# Changes to a minibinder against ribonuclease P protein component 2

The target was ribonuclease P protein component 2 from an unclassified Candidatus Bathyarchaeota archaeon.

Target sequence: MRRRYIAVKIELEDGELGKHGKVSKGEVWGAVWRSLLQLYGEYGASQADLSLIEHNPDENYAIFRCAHRALETVRAAISAVTKLGGRRAAFHIIYVSGTLKTLRKRMRDR

Starting binder sequence: QEEEEENKVLVIIIMAAGQSEAERARAREEARAKAKALGRDKPIAVIIPAADKEELDRRKRNFKINMGDDPNSRVYLFDAFDGGGELEQINQ

In silico complex, binder last:
């Protein structure tokens, strides 16, 4: 099965409160998974074969993996997210690649 | 005429008049009908509500960033209140 890797930057509404902790891996996963379920239902979401490969809470990025034929479905679900852990948020897709190696190279060369 | 067209995604971000469920349902049906008239209703369709103009603008920005150059998607806004009931394509 061919896969696609999606690197996202996590944009959070500024901590006007400054007291909010970092976003957890569970919150990142849950936001995208819930969006996928809401937009495509349980069957459609399971067909995407979505995984959270990496989450960096200090730099606020994440890498997802999905089935190649679900790439557009997953891009739409990611784009539809508006909140993380009760905070207004957005995911901004930086890179999409067929391999993790290429994706990580592009991340380093930014 | 390839299998690739079956993997494309149609995204319609909808702001209804923002008042009643009936008006929201009518806006969804109208948007779907307009997409069908464009020959664009057969790929996987996702209809995403926006409660008000501010949310619609945020969703527009997010989808432009994430899918704006994507040849395998078509992204529309449908503002049934201030937009005159027209689909505004925001990608490509």
């Amino acid at each position: 099965m061919r896969r696609r890797y999606i690197a996202v930057k996590i944009e959070l509404e500024d901590g006007e409160l400054g007291k909010h902790g970092k976003v957890s891996k569970g919150e990142v996963w849950g936001a995208v998974w819930r969006s996928l379920l809401q937009l495509y239902g349980e069957y459609g979401a399971s067909q995407a074969d979505l995984s959270l490969i990496e989450h960096n809470p200090d730099e606020n990025y994440a890498i997802f993996r999905c089935a190649h034929r679900a790439l557009e479905t997953v891009r739409a679900a990611i784009s539809a997210v508006t909140k993380l852990g009760g905070r207004r948020a957005a995911f901004h897709i930086i890179y999409v690649s067929g391999t993790l190696k290429t994706l990580r190279k592009r991340m380093r060369d930014r | 005429q390839e299998e690739e067209e079956e993997n494309k995604v149609l995204v319609i971000i909808i702001m209804a008049a923002g008042q009643s469920e009936a008006e929201r349902a009518r806006a969804r049906e109208e948007a779907r009908a307009k997409a069908k008239a464009l020959g664009r209703d057969k790929p996987i369709a996702v209809i995403i509500p926006a409660a008000d103009k501010e949310e619609l603008d945020r969703r527009k920005r997010n989808f432009k960033i994430n899918m704006g150059d994507d040849p395998n998607s078509r992204v529309y806004l449908f503002d049934a209140f201030d937009g005159g009931g027209e689909l505004e394509q925001i990608n490509q």

All structures, and every gain or loss in binding, were computational predictions that no experiment checked.

## 1. Asp70 to Ala and Asn72 to Glu

Changing binder loop residues Asp70 to Ala and Asn72 to Glu gave a mutant inferior by the score to the baseline, which was the starting design. Ala70 still lay against target Glu72 and removed a close pairing of negative charges. However, the binder's new Glu72 recreated such a pairing while making a backbone hydrogen bond to the same target residue. The repulsion may simply have moved along the loop. Neither change was kept.

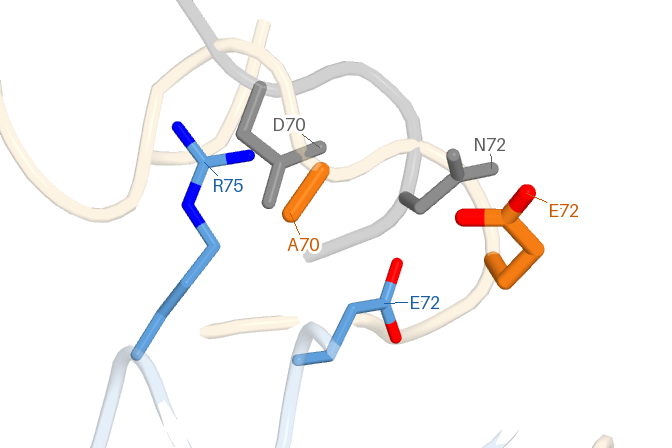
Asp70 to Ala and Asn72 to Glu near target Glu72 and Arg75, with old side chains in gray, new ones in orange and target residues in blue. The close-ups each come from a single predicted structure, whose polar contacts are dashed; some don't hold up in repeat predictions, and the text doesn't count them.

## 2. Val46 to Ile, Arg59 to Gln and Phe63 to Leu

This mutant combined Val46 to Ile in the binder's second strand with Arg59 to Gln and Phe63 to Leu in its second helix, and it underperformed greatly in silico. Ile46 kept target Tyr40 but lost Leu39. Gln59 gave up a hydrogen bond to the backbone of target Ala80 and only grazed Thr82. Where Phe63 had covered target Ala76, Ser79 and Ala80, leucine reached Ser79 alone. The combined loss of contact may explain why the baseline remained ahead.

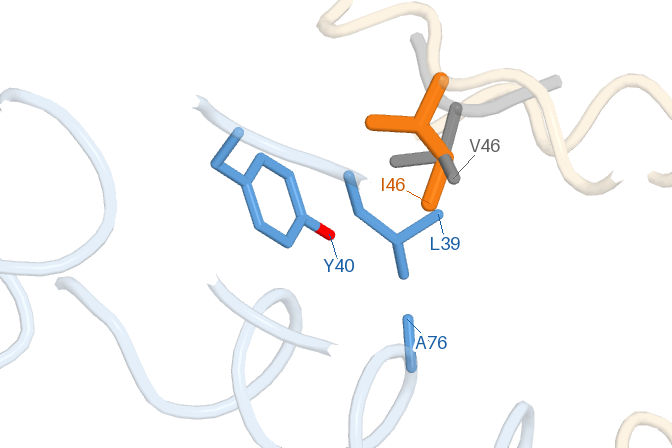
Val46 to Ile beside target Leu39, Tyr40 and Ala76.

## 3. Val11 to Ser, Phe63 to His and Asp70 to Ser

With binder Val11 changed to Ser, Phe63 to His and Asp70 to Ser, the design was far inferior by the score. His63 retained only target Ser79, losing both neighboring alanines. Ser70 replaced a like-charge pairing with a hydrogen bond to target Glu72, which did not rescue the mutant. Position 11, in the first strand, had no stable target contact in either form, although a polar residue there might have disturbed the binder's own packing.

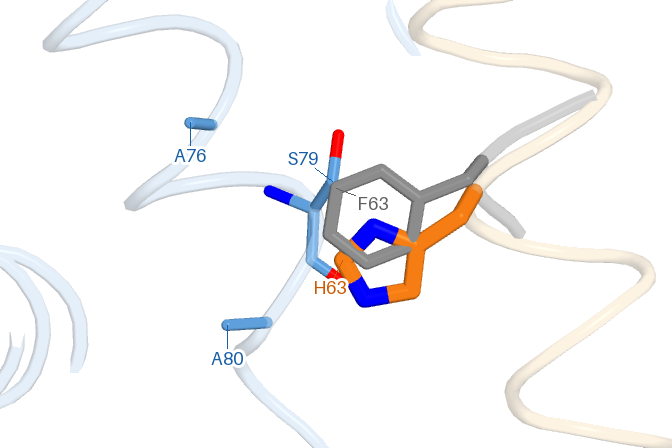
Phe63 to His beside target Ala76, Ser79 and Ala80.

## 4. Glu54 to Lys and Phe63 to Arg

Two changes in the binder's second helix, Glu54 to Lys and Phe63 to Arg, underperformed the baseline by a wide margin in silico. The complex could not be modelled reliably, so the new contacts were unknown. Glu54 had made no lasting target contact, whereas Phe63 had rested on target Ala76, Ser79 and Ala80. That largely nonpolar patch would plausibly be a poor setting for a charge.

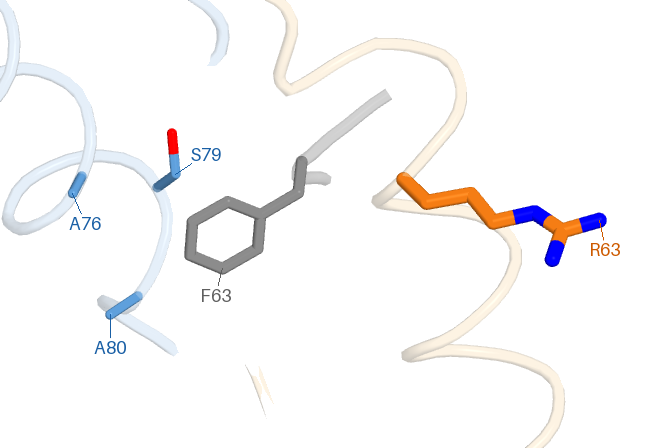
Phe63 to Arg, overlaid on the baseline pose, with target Ala76, Ser79 and Ala80.

## 5. Phe63 to Tyr, Ile65 to Phe and Asn66 to Ile

The binder carrying Phe63 to Tyr, Ile65 to Phe and Asn66 to Ile was much inferior by the score, and its placement on the target was uncertain. In the baseline, Ile65 had leaned on target His92, while Asn66 had hydrogen-bonded to target Ser79 and the backbones of Phe91 and Ile93. An isoleucine side chain cannot make such bonds, a likely cost, though the two other changes may have contributed.

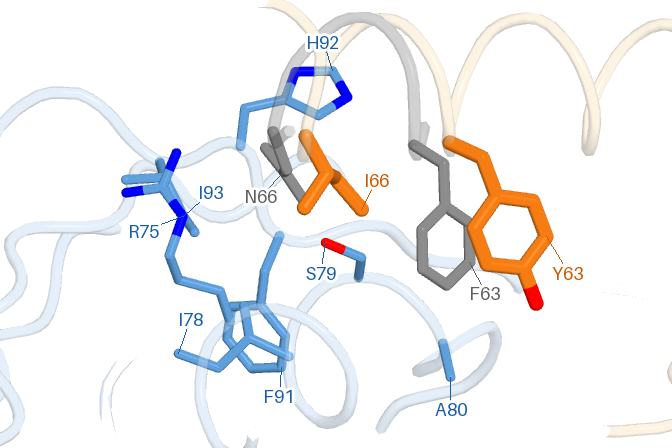
Asn66 to Ile and Phe63 to Tyr, overlaid on the baseline pose, with target residues including Ser79, Ala80, Phe91 and Ile93.

## 6. Phe63 to Tyr and Ile65 to Leu

Pairing Phe63 to Tyr with Ile65 to Leu in the binder also led to heavy underperformance in silico. Tyr63 preserved the packing on target Ala76, Ser79 and Ala80 and added a hydrogen bond to the Ala76 backbone. Leu65 still met target His92. These contacts did not account for the loss.

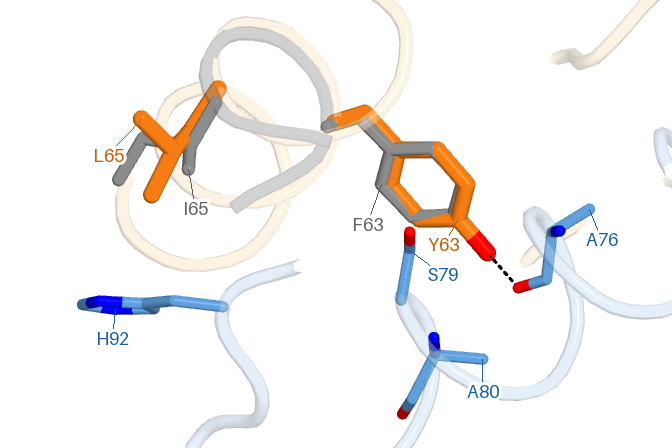
Phe63 to Tyr and Ile65 to Leu with target Ala76, Ser79, Ala80 and His92.

## 7. Ile44 to Leu, Arg59 to Ser and Asn66 to Gln

Binder changes Ile44 to Leu, Arg59 to Ser and Asn66 to Gln produced a far inferior mutant by the score. No dependable pose emerged. The original residues had packed against target Tyr40, bonded to the Ala80 backbone and formed the network around Ser79, respectively. Glutamine retains asparagine's amide but is one carbon longer, which may have put it out of register with the target backbone.

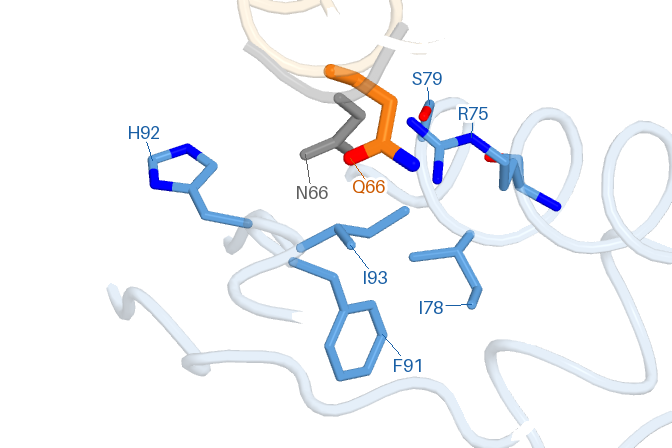
Asn66 to Gln, overlaid on the baseline pose, with target residues including Ser79, Phe91 and Ile93.

## 8. Ile44 to Met and Ile48 to Thr

When Ile44 became Met and Ile48 became Thr in the binder's second strand, the mutant underperformed in silico. Met44 maintained the contact with target Tyr40. Ile48 had packed against target Leu39, but the smaller, polar threonine only brushed Gln38, Leu39 and Ala80. Reduced hydrophobic contact may have outweighed a new hydrogen bond from binder Glu55 to target Thr82.

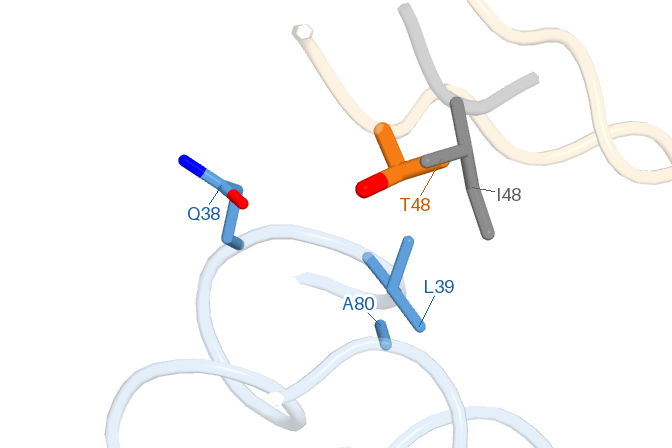
Ile48 to Thr beside target Gln38, Leu39 and Ala80.

## 9. Arg59 to Pro and Asn66 to His

Replacing binder Arg59 with Pro and Asn66 with His left the design far inferior by the score. The binding mode was again unresolved. Proline lacks a backbone amide hydrogen and could have distorted the helix that carried most of the interface. Histidine's ring may also have fitted poorly where Asn66 had bonded to target Ser79, Phe91 and Ile93.

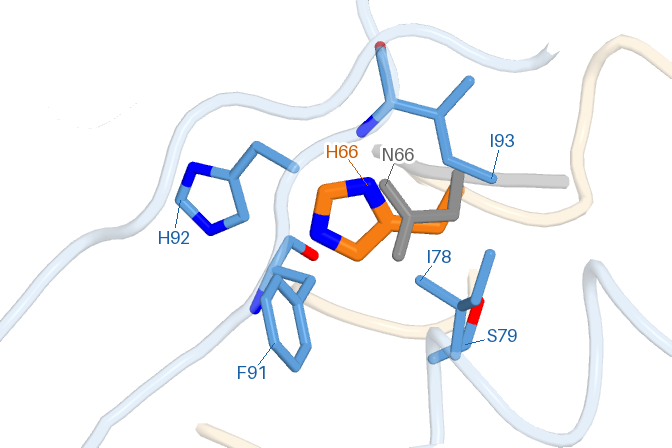
Asn66 to His, overlaid on the baseline pose, with target residues including Ser79, Phe91 and Ile93.

## 10. Ile48 to Phe, Met67 to Phe and Ser73 to Asp

The binder with Ile48 to Phe, Met67 to Phe and Ser73 to Asp underperformed severely in silico. Phe48 extended beyond target Leu39 to Ala76, Ala77 and Ala80. Phe67 lay on target Arg75 and Ala76, as methionine had, and Asp73 traded a faint contact with target Glu72 for a salt bridge to Arg75. Despite these additions, the binder shifted on the target, perhaps to accommodate the bulk at position 48. The starting design remained the baseline.

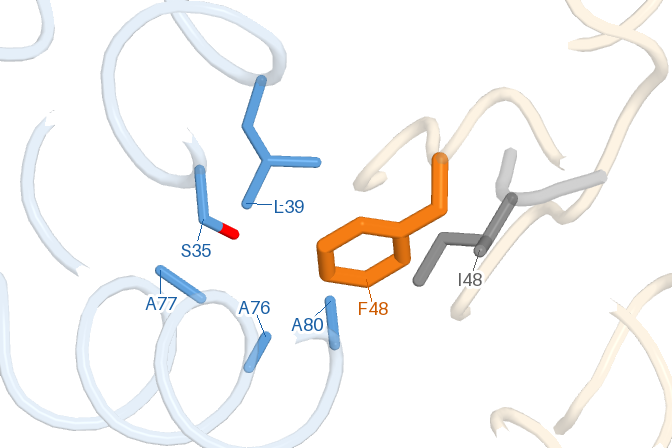
Ile48 to Phe with target Ser35, Leu39, Ala76, Ala77 and Ala80.

## 11. Arg59 to Leu and Asn72 to Glu

Binder Arg59 to Leu, together with Asn72 to Glu, was superior by the score. Leu59 exchanged the hydrogen bond to the target Ala80 backbone for packing on Ala80 and Thr82, whose methyl groups plausibly suited a nonpolar partner. The binder's residue 72 no longer touched the target consistently. Elsewhere, binder Glu55 and Ser73 gained hydrogen bonds to target Thr82 and Glu72, respectively, and binder Asn62 settled against target Ser79.

Asn72 to Glu had also been present in the inferior first mutant, making Leu59 the likelier contributor, although it was never tested alone. Both changes entered the baseline.

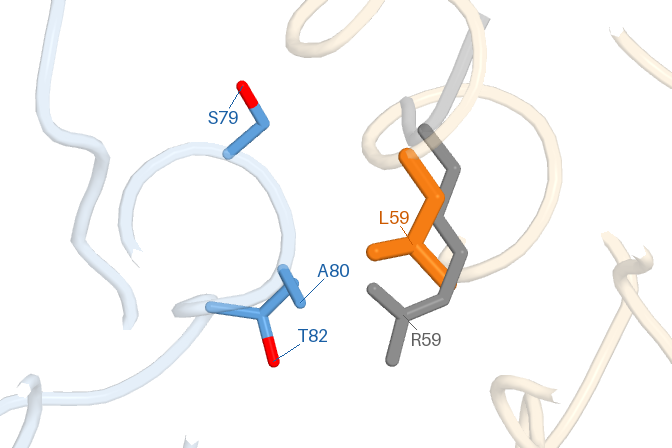
Arg59 to Leu beside target Ser79, Ala80 and Thr82.

## 12. Leu10 to Phe, Lys64 to Arg and Met67 to Phe

Adding Leu10 to Phe, Lys64 to Arg and Met67 to Phe to the binder gave a mutant that outperformed the new baseline in silico. Position 10 remained only marginally in touch with the target, and position 64 still had no regular contact. Phe67 kept target Arg75 and Ala76 but lost target Glu72, while binder Asn62 gained a hydrogen bond to the target Val81 backbone. An aromatic ring can pack well against arginine, but Phe67 had also appeared in the much inferior tenth mutant, and no single change could be credited. All three were carried forward.

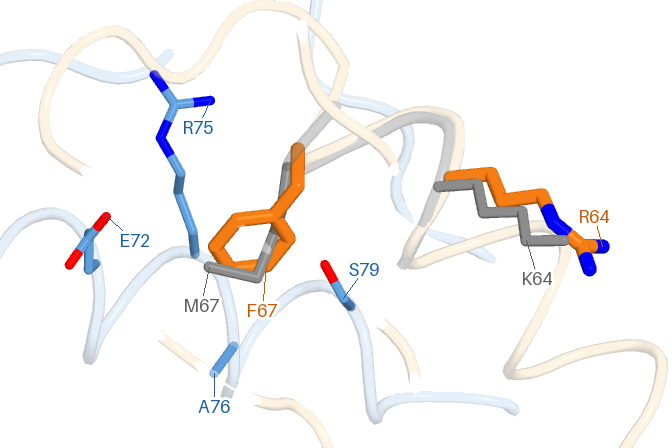
Met67 to Phe and Lys64 to Arg with target Glu72, Arg75, Ala76 and Ser79.

## 13. Val46 to Met, Arg58 to Glu and Pro71 to Ile

The combination of binder Val46 to Met, Arg58 to Glu and Pro71 to Ile was far inferior by the score. In the baseline, Arg58 had formed a salt bridge with target Glu13 while lying against the like-charged Arg88; Glu58 paired with Arg88 instead. Met46 exchanged target Leu39 for Ala76, and Ile71 lost proline's light contact with target Arg75. The pose moved, and binder Asn62, Asp69 and Asp70 lost their links to target His92, Arg75 and Glu72, respectively. These losses probably outweighed the new charge pair.

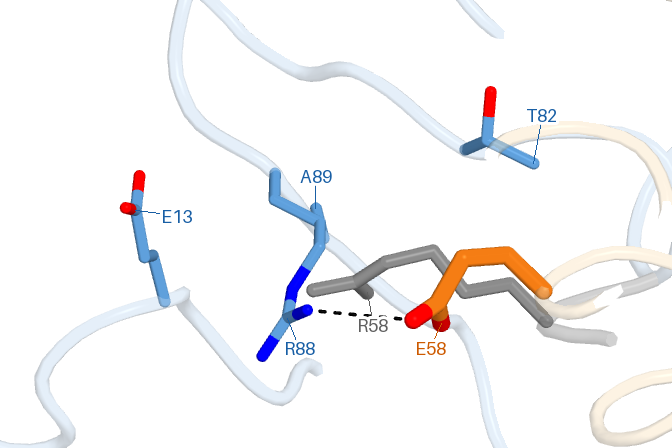
Arg58 to Glu with target Glu13, Thr82, Arg88 and Ala89.

## 14. Arg58 to Val, Glu72 to Lys and Val75 to Ile

In silico, binder Arg58 to Val, Glu72 to Lys and Val75 to Ile underperformed substantially. Val58 packed on target Thr82 and Arg88 but could not bridge to Glu13. Lys72 lost the baseline's contact with target Glu72 despite its complementary charge, and Ile75 in the third strand lost a marginal one. The same Asn62, Asp69 and Asp70 links disappeared, although binder Asp70 now paired with target Arg75. Both replacements of Arg58 removed the Glu13 bridge, suggesting that it mattered.

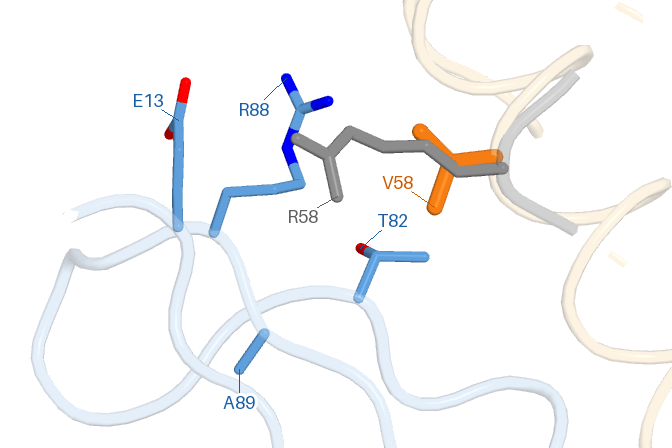
Arg58 to Val with target Glu13, Thr82, Arg88 and Ala89.

## 15. Phe63 to Val and Ile90 to Val

Changing binder Phe63 and Ile90 both to Val gave a mutant about level with the baseline by the score. Val63 merely skimmed target Ser79, giving up the packing on Ala76 and Ala80, and loop position 90 had no steady contact either way. Binder Phe67 added a contact with target Glu72 and may have compensated. The ring at position 63 was thus dispensable in this background, which cautioned against blaming earlier losses on its removal alone. The baseline was retained.

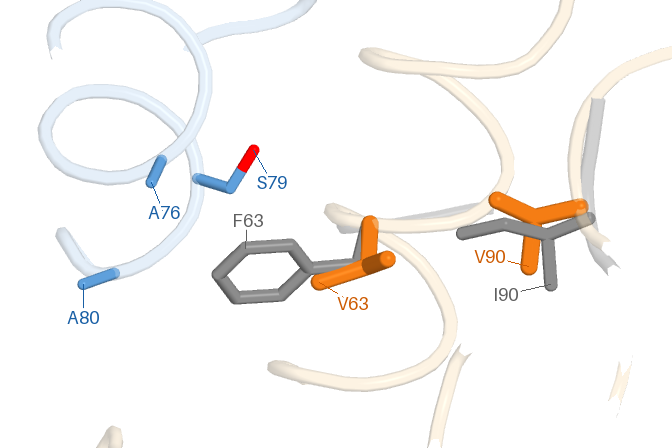
Phe63 to Val and Ile90 to Val, with target Ala76, Ser79 and Ala80.

## 16. Gly68 to Pro, Glu72 to Asn and Ser73 to Val

The mutant with binder Gly68 to Pro, Glu72 to Asn and Ser73 to Val proved greatly inferior by the score. Val73 touched target Glu72 but could not reproduce serine's hydrogen bond, and Asn72 lost its contact with that residue. Position 68 had no stable target contact, but proline at this helix end may have redirected the following loop. Consistent with that, binder Asp69 and Asp70 lost their links to target Arg75 and Glu72. Binder Asn62 also lost its bond to target His92.

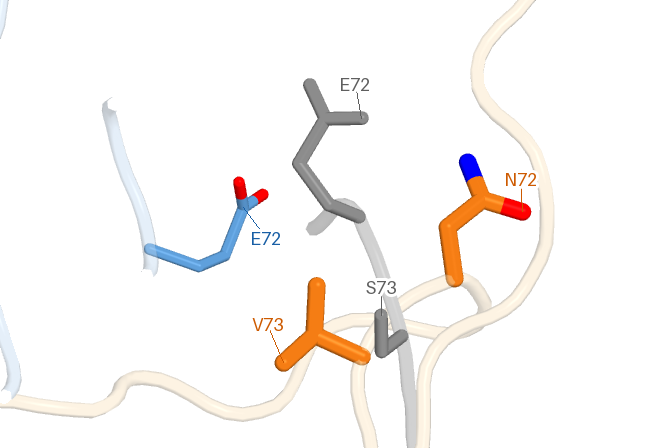
Ser73 to Val and Glu72 to Asn beside target Glu72.

## Final design and target preferences

The twelfth mutant was the best overall, superior to the start by the score and with a confidently predicted interface. It carried Leu10 to Phe, Arg59 to Leu, Lys64 to Arg, Met67 to Phe and Asn72 to Glu.

Final binder sequence: QEEEEENKVFVIIIMAAGQSEAERARAREEARAKAKALGRDKPIAVIIPAADKEELDRLKRNFRINFGDDPESRVYLFDAFDGGGELEQINQ

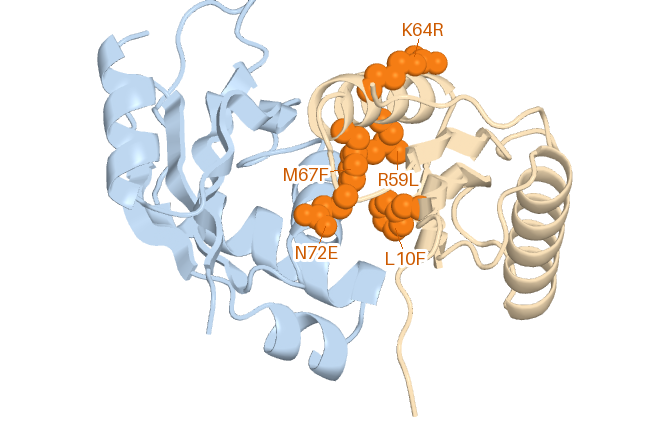
The final complex, with the target in pale blue, the binder in pale orange and side chains differing from the start as orange spheres.

Since changes always came in groups, preferences at individual positions remained inferences. The predictions favored a binder helix presenting nonpolar side chains to the target's helical face: Leu59 on Ala80 and Thr82, and Phe67 on Arg75 and Ala76. Phenylalanine suited binder position 63, with valine tolerated in the improved background. From the binder's second strand, medium-sized aliphatic residues were favored, with Val46 on target Leu39 and Tyr40, and Ile48 on Leu39 and Ala80.

Among polar contacts, the predictions favored short amides at binder positions 62 and 66, bonding to target Ser79 and nearby backbone groups. All mutants replacing Asn66 lacked a reliable pose. At the edges, the best design paired binder Arg58 with target Glu13, binder Glu54 and Asp69 with target Arg88 and Arg75, and binder Ser73 with target Glu72.

The predictions argued against replacing binder Asn66 or Arg58, placing polar or charged groups at position 63, putting a bulky or polar residue at position 48, and introducing proline into the interface helix. They favored preserving the overall pose and its hydrogen bonds over gaining an extra contact or relieving a single like-charge pair.